# Fitting a nanobody around a histidine on a RidA family protein

A histidine sits in a surface loop of our target, a RidA family protein from an Actinomycetota bacterium. Its ring offers a binder both flat faces to lean against and nitrogens for hydrogen bonding.

The target sequence: MTGEAPLSDRLETPQMLAPAGLMTPRAHYSHGVATEEWVFVAGETATGPDGQLVGVDDITAQTTQTIANIATVLAEVGLGLGDVVSTTVYLPSFDHYRAFDAAYAAAFGEHRPARATLGCTLVHPALLVEIQAVAVRPRPSVP

The starting nanobody: QVQLVESGGGLVQPGRSLRLSCAASGYTFSDDDVAWYRQAPGKQRELVASIAIFFGPIYADSVKGRFTISRDNGKNTVYLQMNSLKPEDTAVYYCNVLYRDYWGQGTQVTVSS

A model of the two together, with the target as the first chain:
Amino acid sequence: MTGEAPLSDRLETPQMLAPAGLMTPRAHYSHGVATEEWVFVAGETATGPDGQLVGVDDITAQTTQTIANIATVLAEVGLGLGDVVSTTVYLPSFDHYRAFDAAYAAAFGEHRPARATLGCTLVHPALLVEIQAVAVRPRPSVP
Amino acid sequence: QVQLVESGGGLVQPGRSLRLSCAASGYTFSDDDVAWYRQAPGKQRELVASIAIFFGPIYADSVKGRFTISRDNGKNTVYLQMNSLKPEDTAVYYCNVLYRDYWGQGTQVTVSS
Repeated sequence: MTGEAPLSDRLETPQMLAPAGLMTPRAHYSHGVATEEWVFVAGETATGPDGQLVGVDDITAQTTQTIANIATVLAEVGLGLGDVVSTTVYLPSFDHYRAFDAAYAAAFGEHRPARATLGCTLVHPALLVEIQAVAVRPRPSVP
Repeated sequence: QVQLVESGGGLVQPGRSLRLSCAASGYTFSDDDVAWYRQAPGKQRELVASIAIFFGPIYADSVKGRFTISRDNGKNTVYLQMNSLKPEDTAVYYCNVLYRDYWGQGTQVTVSS
């Protein structure tokens, strides 16, 4: 008699996330990695599904698209922006920080993840923002 | 020794086309990000178009739909096809490998009636 063990008895492996609504990565990374408790979202930028940049010279549009891409990754595992506990924000310049922060706040609404904001060089000078995020998966309500 | 050589500039009337070339020697573009910049007198150098490794081609809003960047790996050359030229496109155009100190001497484009 042969049978597979129930799924609850198997070792869980991290799930690499490849949302259909995002560009296919052109480098060695996944858009996200889900574990039992955590979802790690790659540093997202303002790319559309065909790899074109959304919002050239427009930090509000780029921030909005970047956070929409994060939401798309989280949706693969039934999560939303309200499950994000940490963001790391990379800006090549602080000249437009207030516009960035307003777009970020509009996207997260009442939810306020822990955040770091840093100045750095991004992989292309047309990128005005990159955001990496970590989300938590809900615990079962009762042991 | 690395050398980038831009060519194809000139004086043209509005509405006409030009094709710029950037040929490299001593350096293989290797699908690295390559960009065209331009600088008009008294203005800062600005990105015009880029052929990028991590996403699709990038264009400044002022040139979208009129300019096309392309690459020929067999010739180690990057091109900028410039259609429907306007007087505002008048500038020296420079080829650059992004984030490196490799620049050509530039090629002048003048759009005037």

Every structure and outcome here is computed, with no affinity measurement behind it. Residues are numbered sequentially along each chain, not by an antibody scheme.

The histidine is the target's H124. At the start, the binder reaches it with S50, F55 and I58 from its CDR2 loop, and L98 and Y99 from CDR3. Each trial edits the best design so far, called the baseline, and is compared with it.

## Trial 1: F54Y and I58R

The F54Y/I58R mutant is predicted to bind less avidly than the baseline. In CDR2, F54 rests against the target's A27 and V123, and I58 against L53, H124 and A126. Tyrosine adds only a hydroxyl, whereas arginine brings a long, charged chain to a mostly nonpolar patch. Arginine looks the likelier problem, but the variant cannot be placed reliably, so its contacts are unknown. Neither edit is kept.

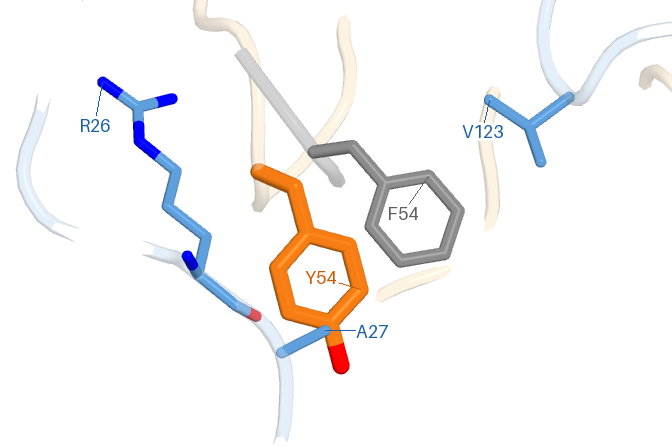
F54Y laid onto the earlier design's pose, with the old side chain gray, the new one orange and target residues R26, A27 and V123 blue. Dashes in these pictures mark polar contacts in a single prediction; the text counts only contacts that most of the models share.

## Trial 2: I58V and Y99H

Together, I58V and Y99H seem to diminish predicted affinity. The binder's Y99 lies along the target loop from T121 to P125 and hydrogen bonds to the backbone of L122. Histidine has a shorter reach, and valine trims a carbon from position 58, so both could loosen the fit. No dependable structure emerges to check this, and the starting design stays.

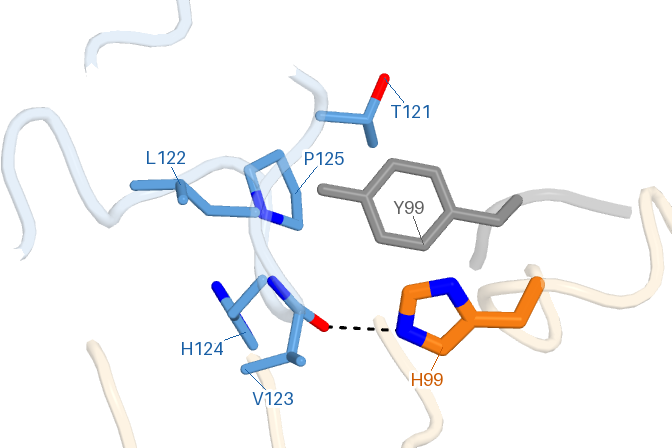
Y99H beside target residues T121 to P125.

## Trial 3: F54Y and L98V

What F54Y and L98V do to predicted binding is improve it greatly. The binder's Y54 keeps the target's A27 but lets go of V123, while V98 touches H124 and P125 just as leucine did. These contacts do not explain so large a gain. The hydroxyl may suit a partly exposed position, or the branched valine may steady CDR3, but neither edit can be credited alone. Both enter the baseline.

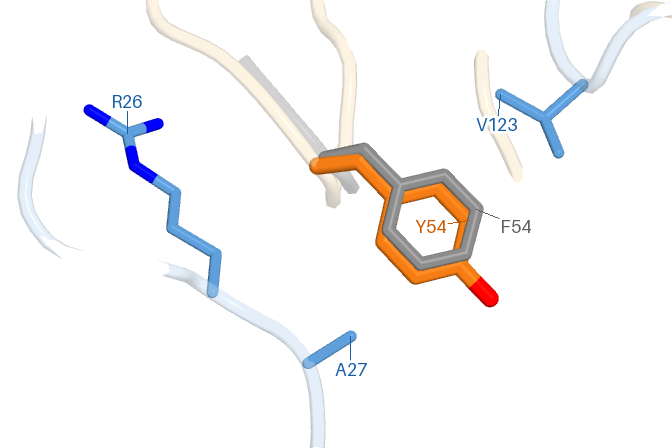
F54Y near target residues R26, A27 and V123.

## Trial 4: F55V and G56M

For F55V with G56M, the computed verdict is strongly destabilizing for binding. The binder's F55 sets its ring against the target's T47, H124 and L127 and makes a backbone hydrogen bond to R26. G56 bonds backbone to backbone with the target's G51. Valine may be too short to replace the ring, and methionine may disturb a turn that glycine allows. The new arrangement is uncertain, and both edits are dropped.

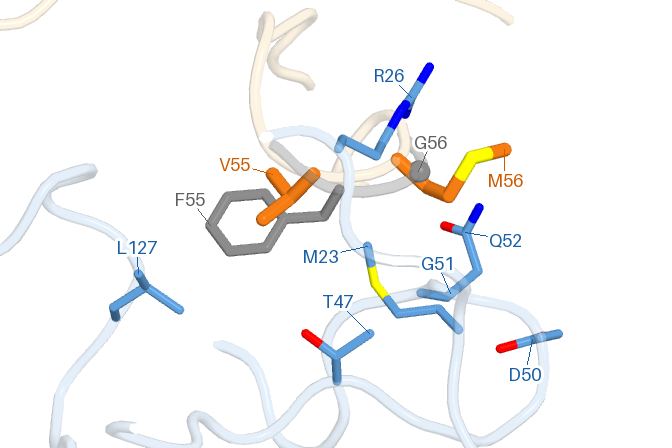
F55V and G56M among target residues including R26, T47, G51 and L127.

## Trial 5: G56W and V98I

The G56W/V98I mutant is expected to bind far less avidly than the baseline. Tryptophan puts the largest side chain where the binder's backbone approaches the target's G51, and isoleucine adds bulk beside H124 and P125. Crowding is a plausible cause, though there is no trustworthy pose to show it. The baseline holds.

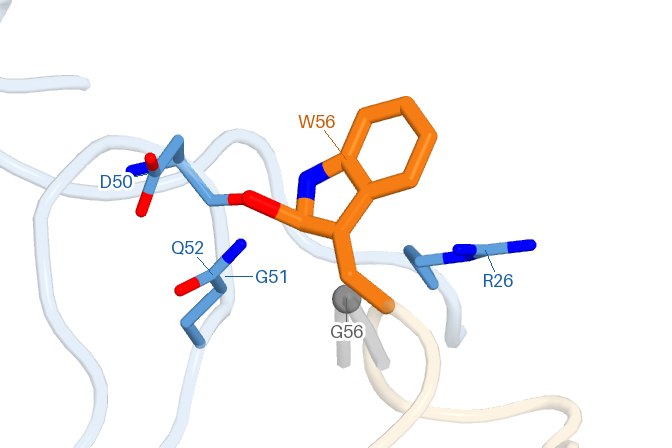
G56W near target residues R26, D50, G51 and Q52.

## Trial 6: F55W and V98F

F55W and V98F appear to cut predicted affinity sharply. Both enlarge binder side chains that already touch the target's H124, with position 55 also meeting T47 and L127, and position 98 meeting P125. Extra hydrophobic surface helps only where there is room, and there may be little here. The new contacts are unresolved, and neither edit stays.

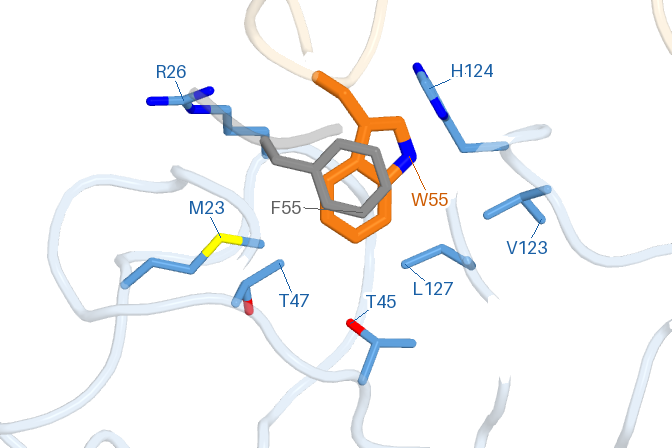
F55W among target residues including R26, T47, H124 and L127.

## Trial 7: F55N and P57S

On F55N with P57S, the prediction is a major destabilization of binding. A small polar amide replaces the ring that covered the target's T47, H124 and L127. The binder's P57 only grazes the target's Q52 and L53, but serine could make CDR2 floppier. Either change might explain why the variant finds no clear placement. Both are discarded.

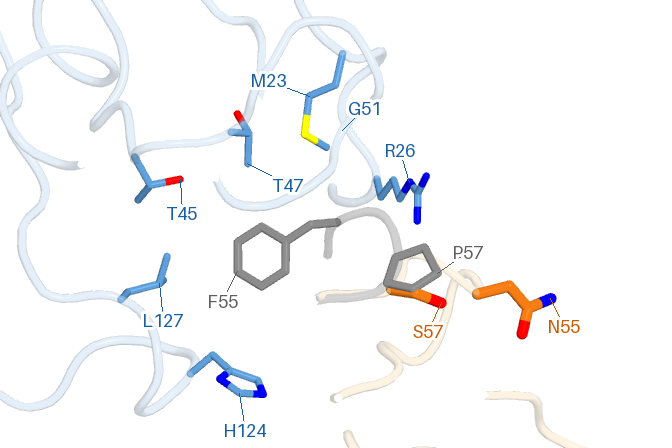
F55N and P57S laid onto the earlier design's pose, near target residues including T47, G51, H124 and L127.

## Trial 8: I58V and Y99R

The effect of I58V and Y99R on modelled binding is to reduce it severely. Valine again offers less to the target's L53, H124 and A126. Arginine can donate hydrogen bonds, but its flexible, charged chain is probably a poor substitute for a ring lying along V123 and P125. Where it would settle is unclear, and the baseline is unchanged.

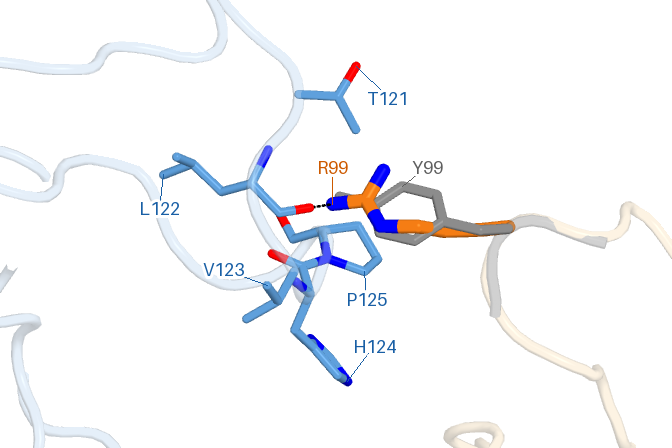
Y99R beside target residues T121 to P125.

## Trial 9: D33E and Y54F

By prediction, the D33E/Y54F mutant should bind much more weakly than the baseline. In CDR1, E33 touches the target's H124 as D33 did, while F54 keeps A27 and regains V123. Added contact evidently does not guarantee a better design. The longer acid or the missing hydroxyl could be responsible, but the contacts do not say which. D33 and Y54 remain.

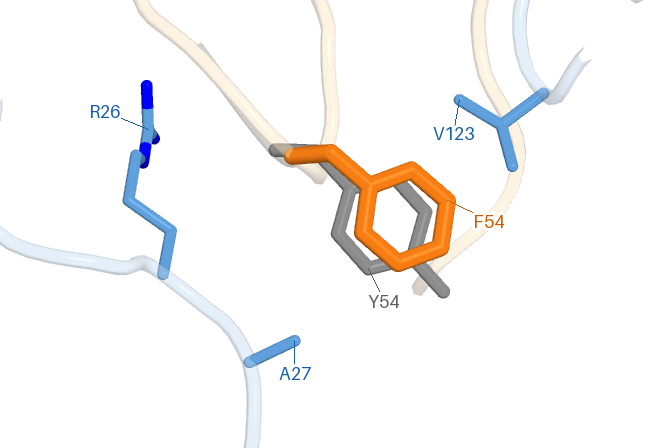
Y54F near target residues R26, A27 and V123.

## Trial 10: G56Q and Y99I

G56Q and Y99I seem to lower computed affinity a great deal. Isoleucine is hydrophobic, but its side chain cannot reproduce tyrosine's hydrogen bond to the target's L122. Glutamine may meanwhile restrict the binder's backbone where it meets the target's G51. Without a reliable pose, both ideas are inferences. The edits are set aside.

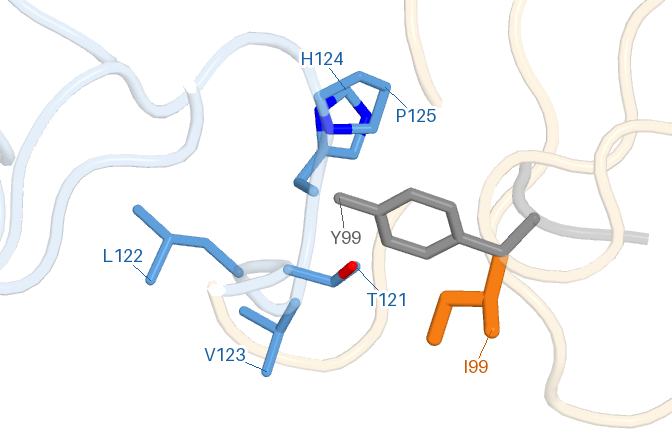
Y99I beside target residues T121 to P125.

## Trial 11: D33G and Y99R

The computed verdict on D33G with Y99R is heavily destabilizing for binding. Glycine removes a CDR1 side chain that touches the target's H124, and arginine replaces the ring that follows the same target loop. The histidine may thus lose support from both CDR1 and CDR3, although the variant's geometry is uncertain. The baseline stands.

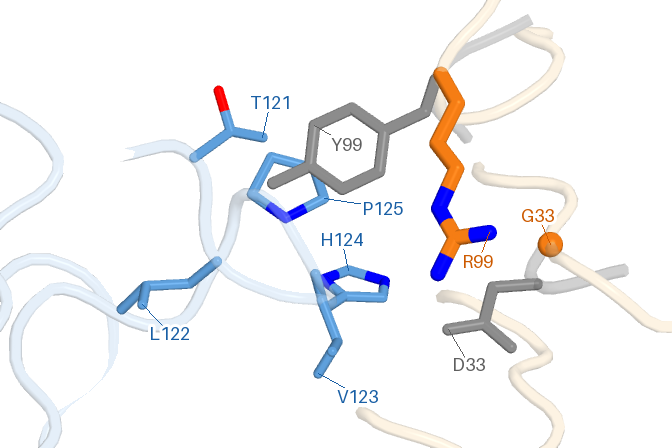
Y99R and D33G with target residues T121 to P125.

## Trial 12: F55Y and Y99D

What F55Y and Y99D do to predicted binding is weaken it greatly. The binder's Y55 keeps the backbone bond to the target's R26 and the contacts with T47 and L127. It also gains a hydrogen bond to T45 and trades H124 for V123. D99, however, merely brushes V123, giving up tyrosine's broad contact and its bond to L122. That loss probably outweighs anything Y55 offers. Neither edit is carried forward.

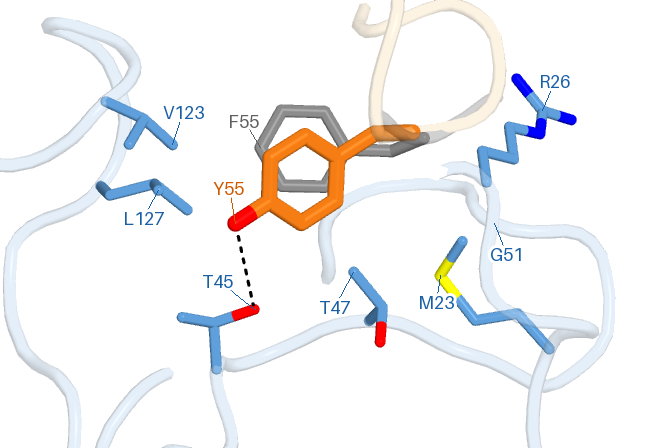
F55Y among target residues including R26, T45, T47, V123 and L127.

## Trial 13: S50N and Y99H

The S50N/Y99H mutant is expected to hold the target far less tightly than the baseline. Both original side chains are at hydrogen bonding positions, S50 with the target's H124 and Y99 with the backbone of L122. The replacements can form such bonds too, but perhaps not at the required distances and angles. No convincing pose appears, and both are dropped.

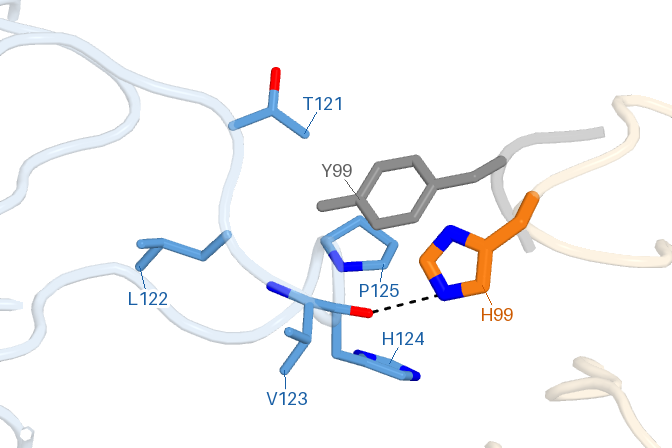
Y99H with target residues T121 to P125.

## Trial 14: D33T and I58E

D33T and I58E appear to diminish modelled affinity substantially. Threonine removes a negative charge beside the target's H124, while glutamate introduces one where isoleucine met L53, H124 and A126. Burying a carboxylate against nonpolar groups is usually costly, though the new contacts cannot be established. The baseline stays.

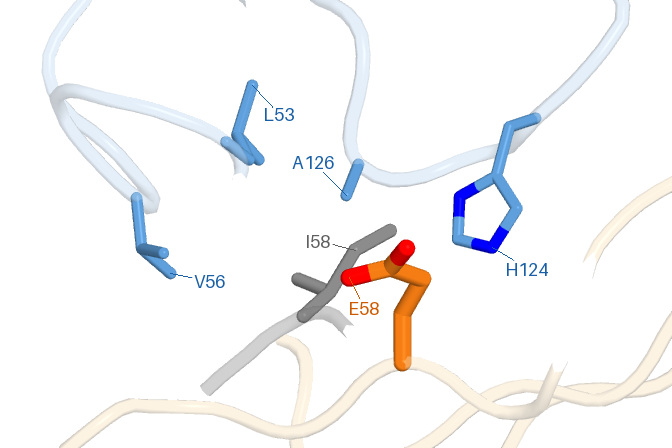
I58E near target residues L53, V56, H124 and A126.

## Trial 15: F55L and P57L

For F55L with P57L, the computed verdict is stabilizing for binding. The binder's L55 loses the target's T47 but keeps H124, L127 and the backbone bond to R26. L57 makes no lasting contact, where proline skimmed Q52 and L53. Nearby, the binder's A52 now touches H124, and G56 loses its bond to the target's G51. This suggests that CDR2 resettles around the histidine, through either edit or both. Both join the baseline.

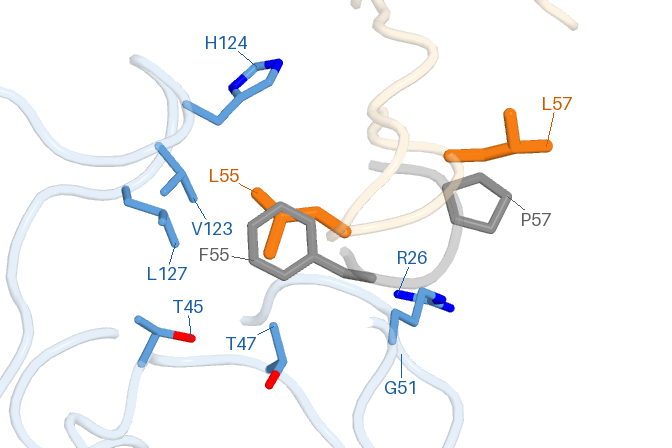
F55L and P57L with target residues including R26, T47, G51, H124 and L127.

## Trial 16: Y54F and L55F

The effect of Y54F and L55F, which restore the starting phenylalanines, is to reduce predicted binding. F54 touches the target's A27 just as tyrosine does. F55 keeps L127 and picks up T47 and L53, but loses H124 and the backbone bond to R26. The ring may fit less well in a loop that now carries L57, though the lost hydroxyl could also matter. Y54 and L55 are retained.

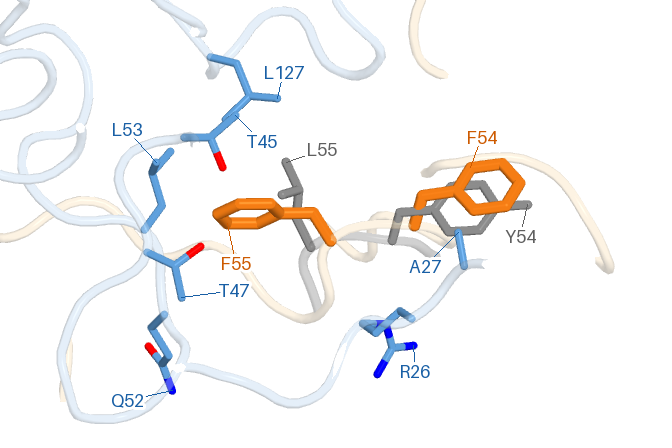
L55F and Y54F among target residues including R26, A27, T47, L53 and L127.

## Trial 17: R100K and D101G

The R100K/D101G mutant is predicted to bind more avidly than the baseline. Neither CDR3 position has a persistent target contact before or after, so direct contacts do not explain the gain. Removing a negative charge or freeing the backbone near the binder's Y99 might help indirectly. Both edits are kept.

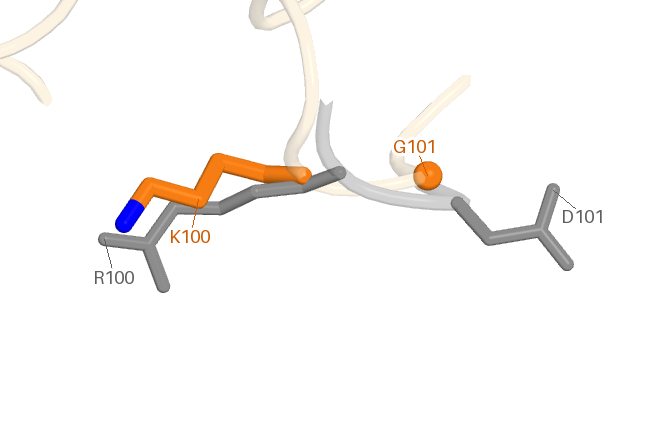
R100K and D101G, with no target residue close enough to be drawn.

## What this target wants from a binder

The best design overall comes from trial 17 and carries F54Y, F55L, P57L, L98V, R100K and D101G. It is predicted to bind far better than the starting nanobody, with a confidently modelled interface.

The final sequence: QVQLVESGGGLVQPGRSLRLSCAASGYTFSDDDVAWYRQAPGKQRELVASIAIYLGLIYADSVKGRFTISRDNGKNTVYLQMNSLKPEDTAVYYCNVVYKGYWGQGTQVTVSS

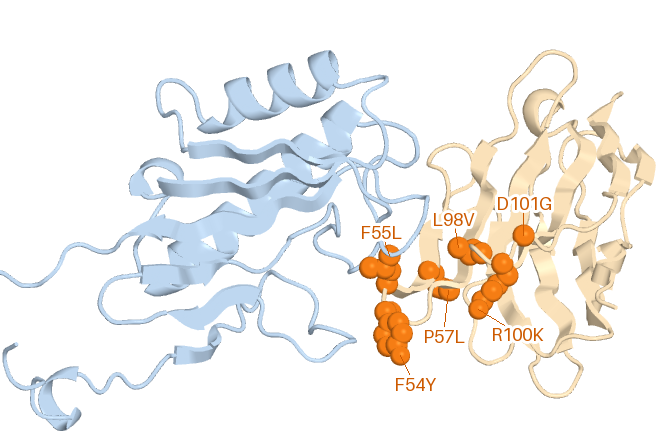
The final complex, with the target pale blue, the binder pale orange and side chains that differ from the start as orange spheres.

The predictions favor a binder that surrounds the target's H124 closely. The binder's S50 supplies a hydrogen bond, while D33, A52, L55, I58 and Y99 gather around it. Tyrosine suits position 99, where it both covers the target loop and bonds to the backbone of L122. Every variant that replaces it fares worse.

Moderately sized nonpolar side chains are favored nearby: leucine at binder position 55 against the target's L127, with its backbone bonded to R26, isoleucine at 58 against L53 and A126, and valine at 98 against P125. The best designs also have tyrosine at 54, beside the target's A27. Binder positions 57, 100 and 101 may matter through loop shape. The binder's framework residue E46 lies near the target's D57, a possible repulsion that no trial tests.

The predictions disfavor variants with charge at binder positions 58 or 99, a side chain at 56, tryptophan or a small residue at 55, more bulk at 98, or replacements for D33 and S50. Because every trial changes two residues, these preferences are inferred from pairs, and the combination is better supported than any single edit.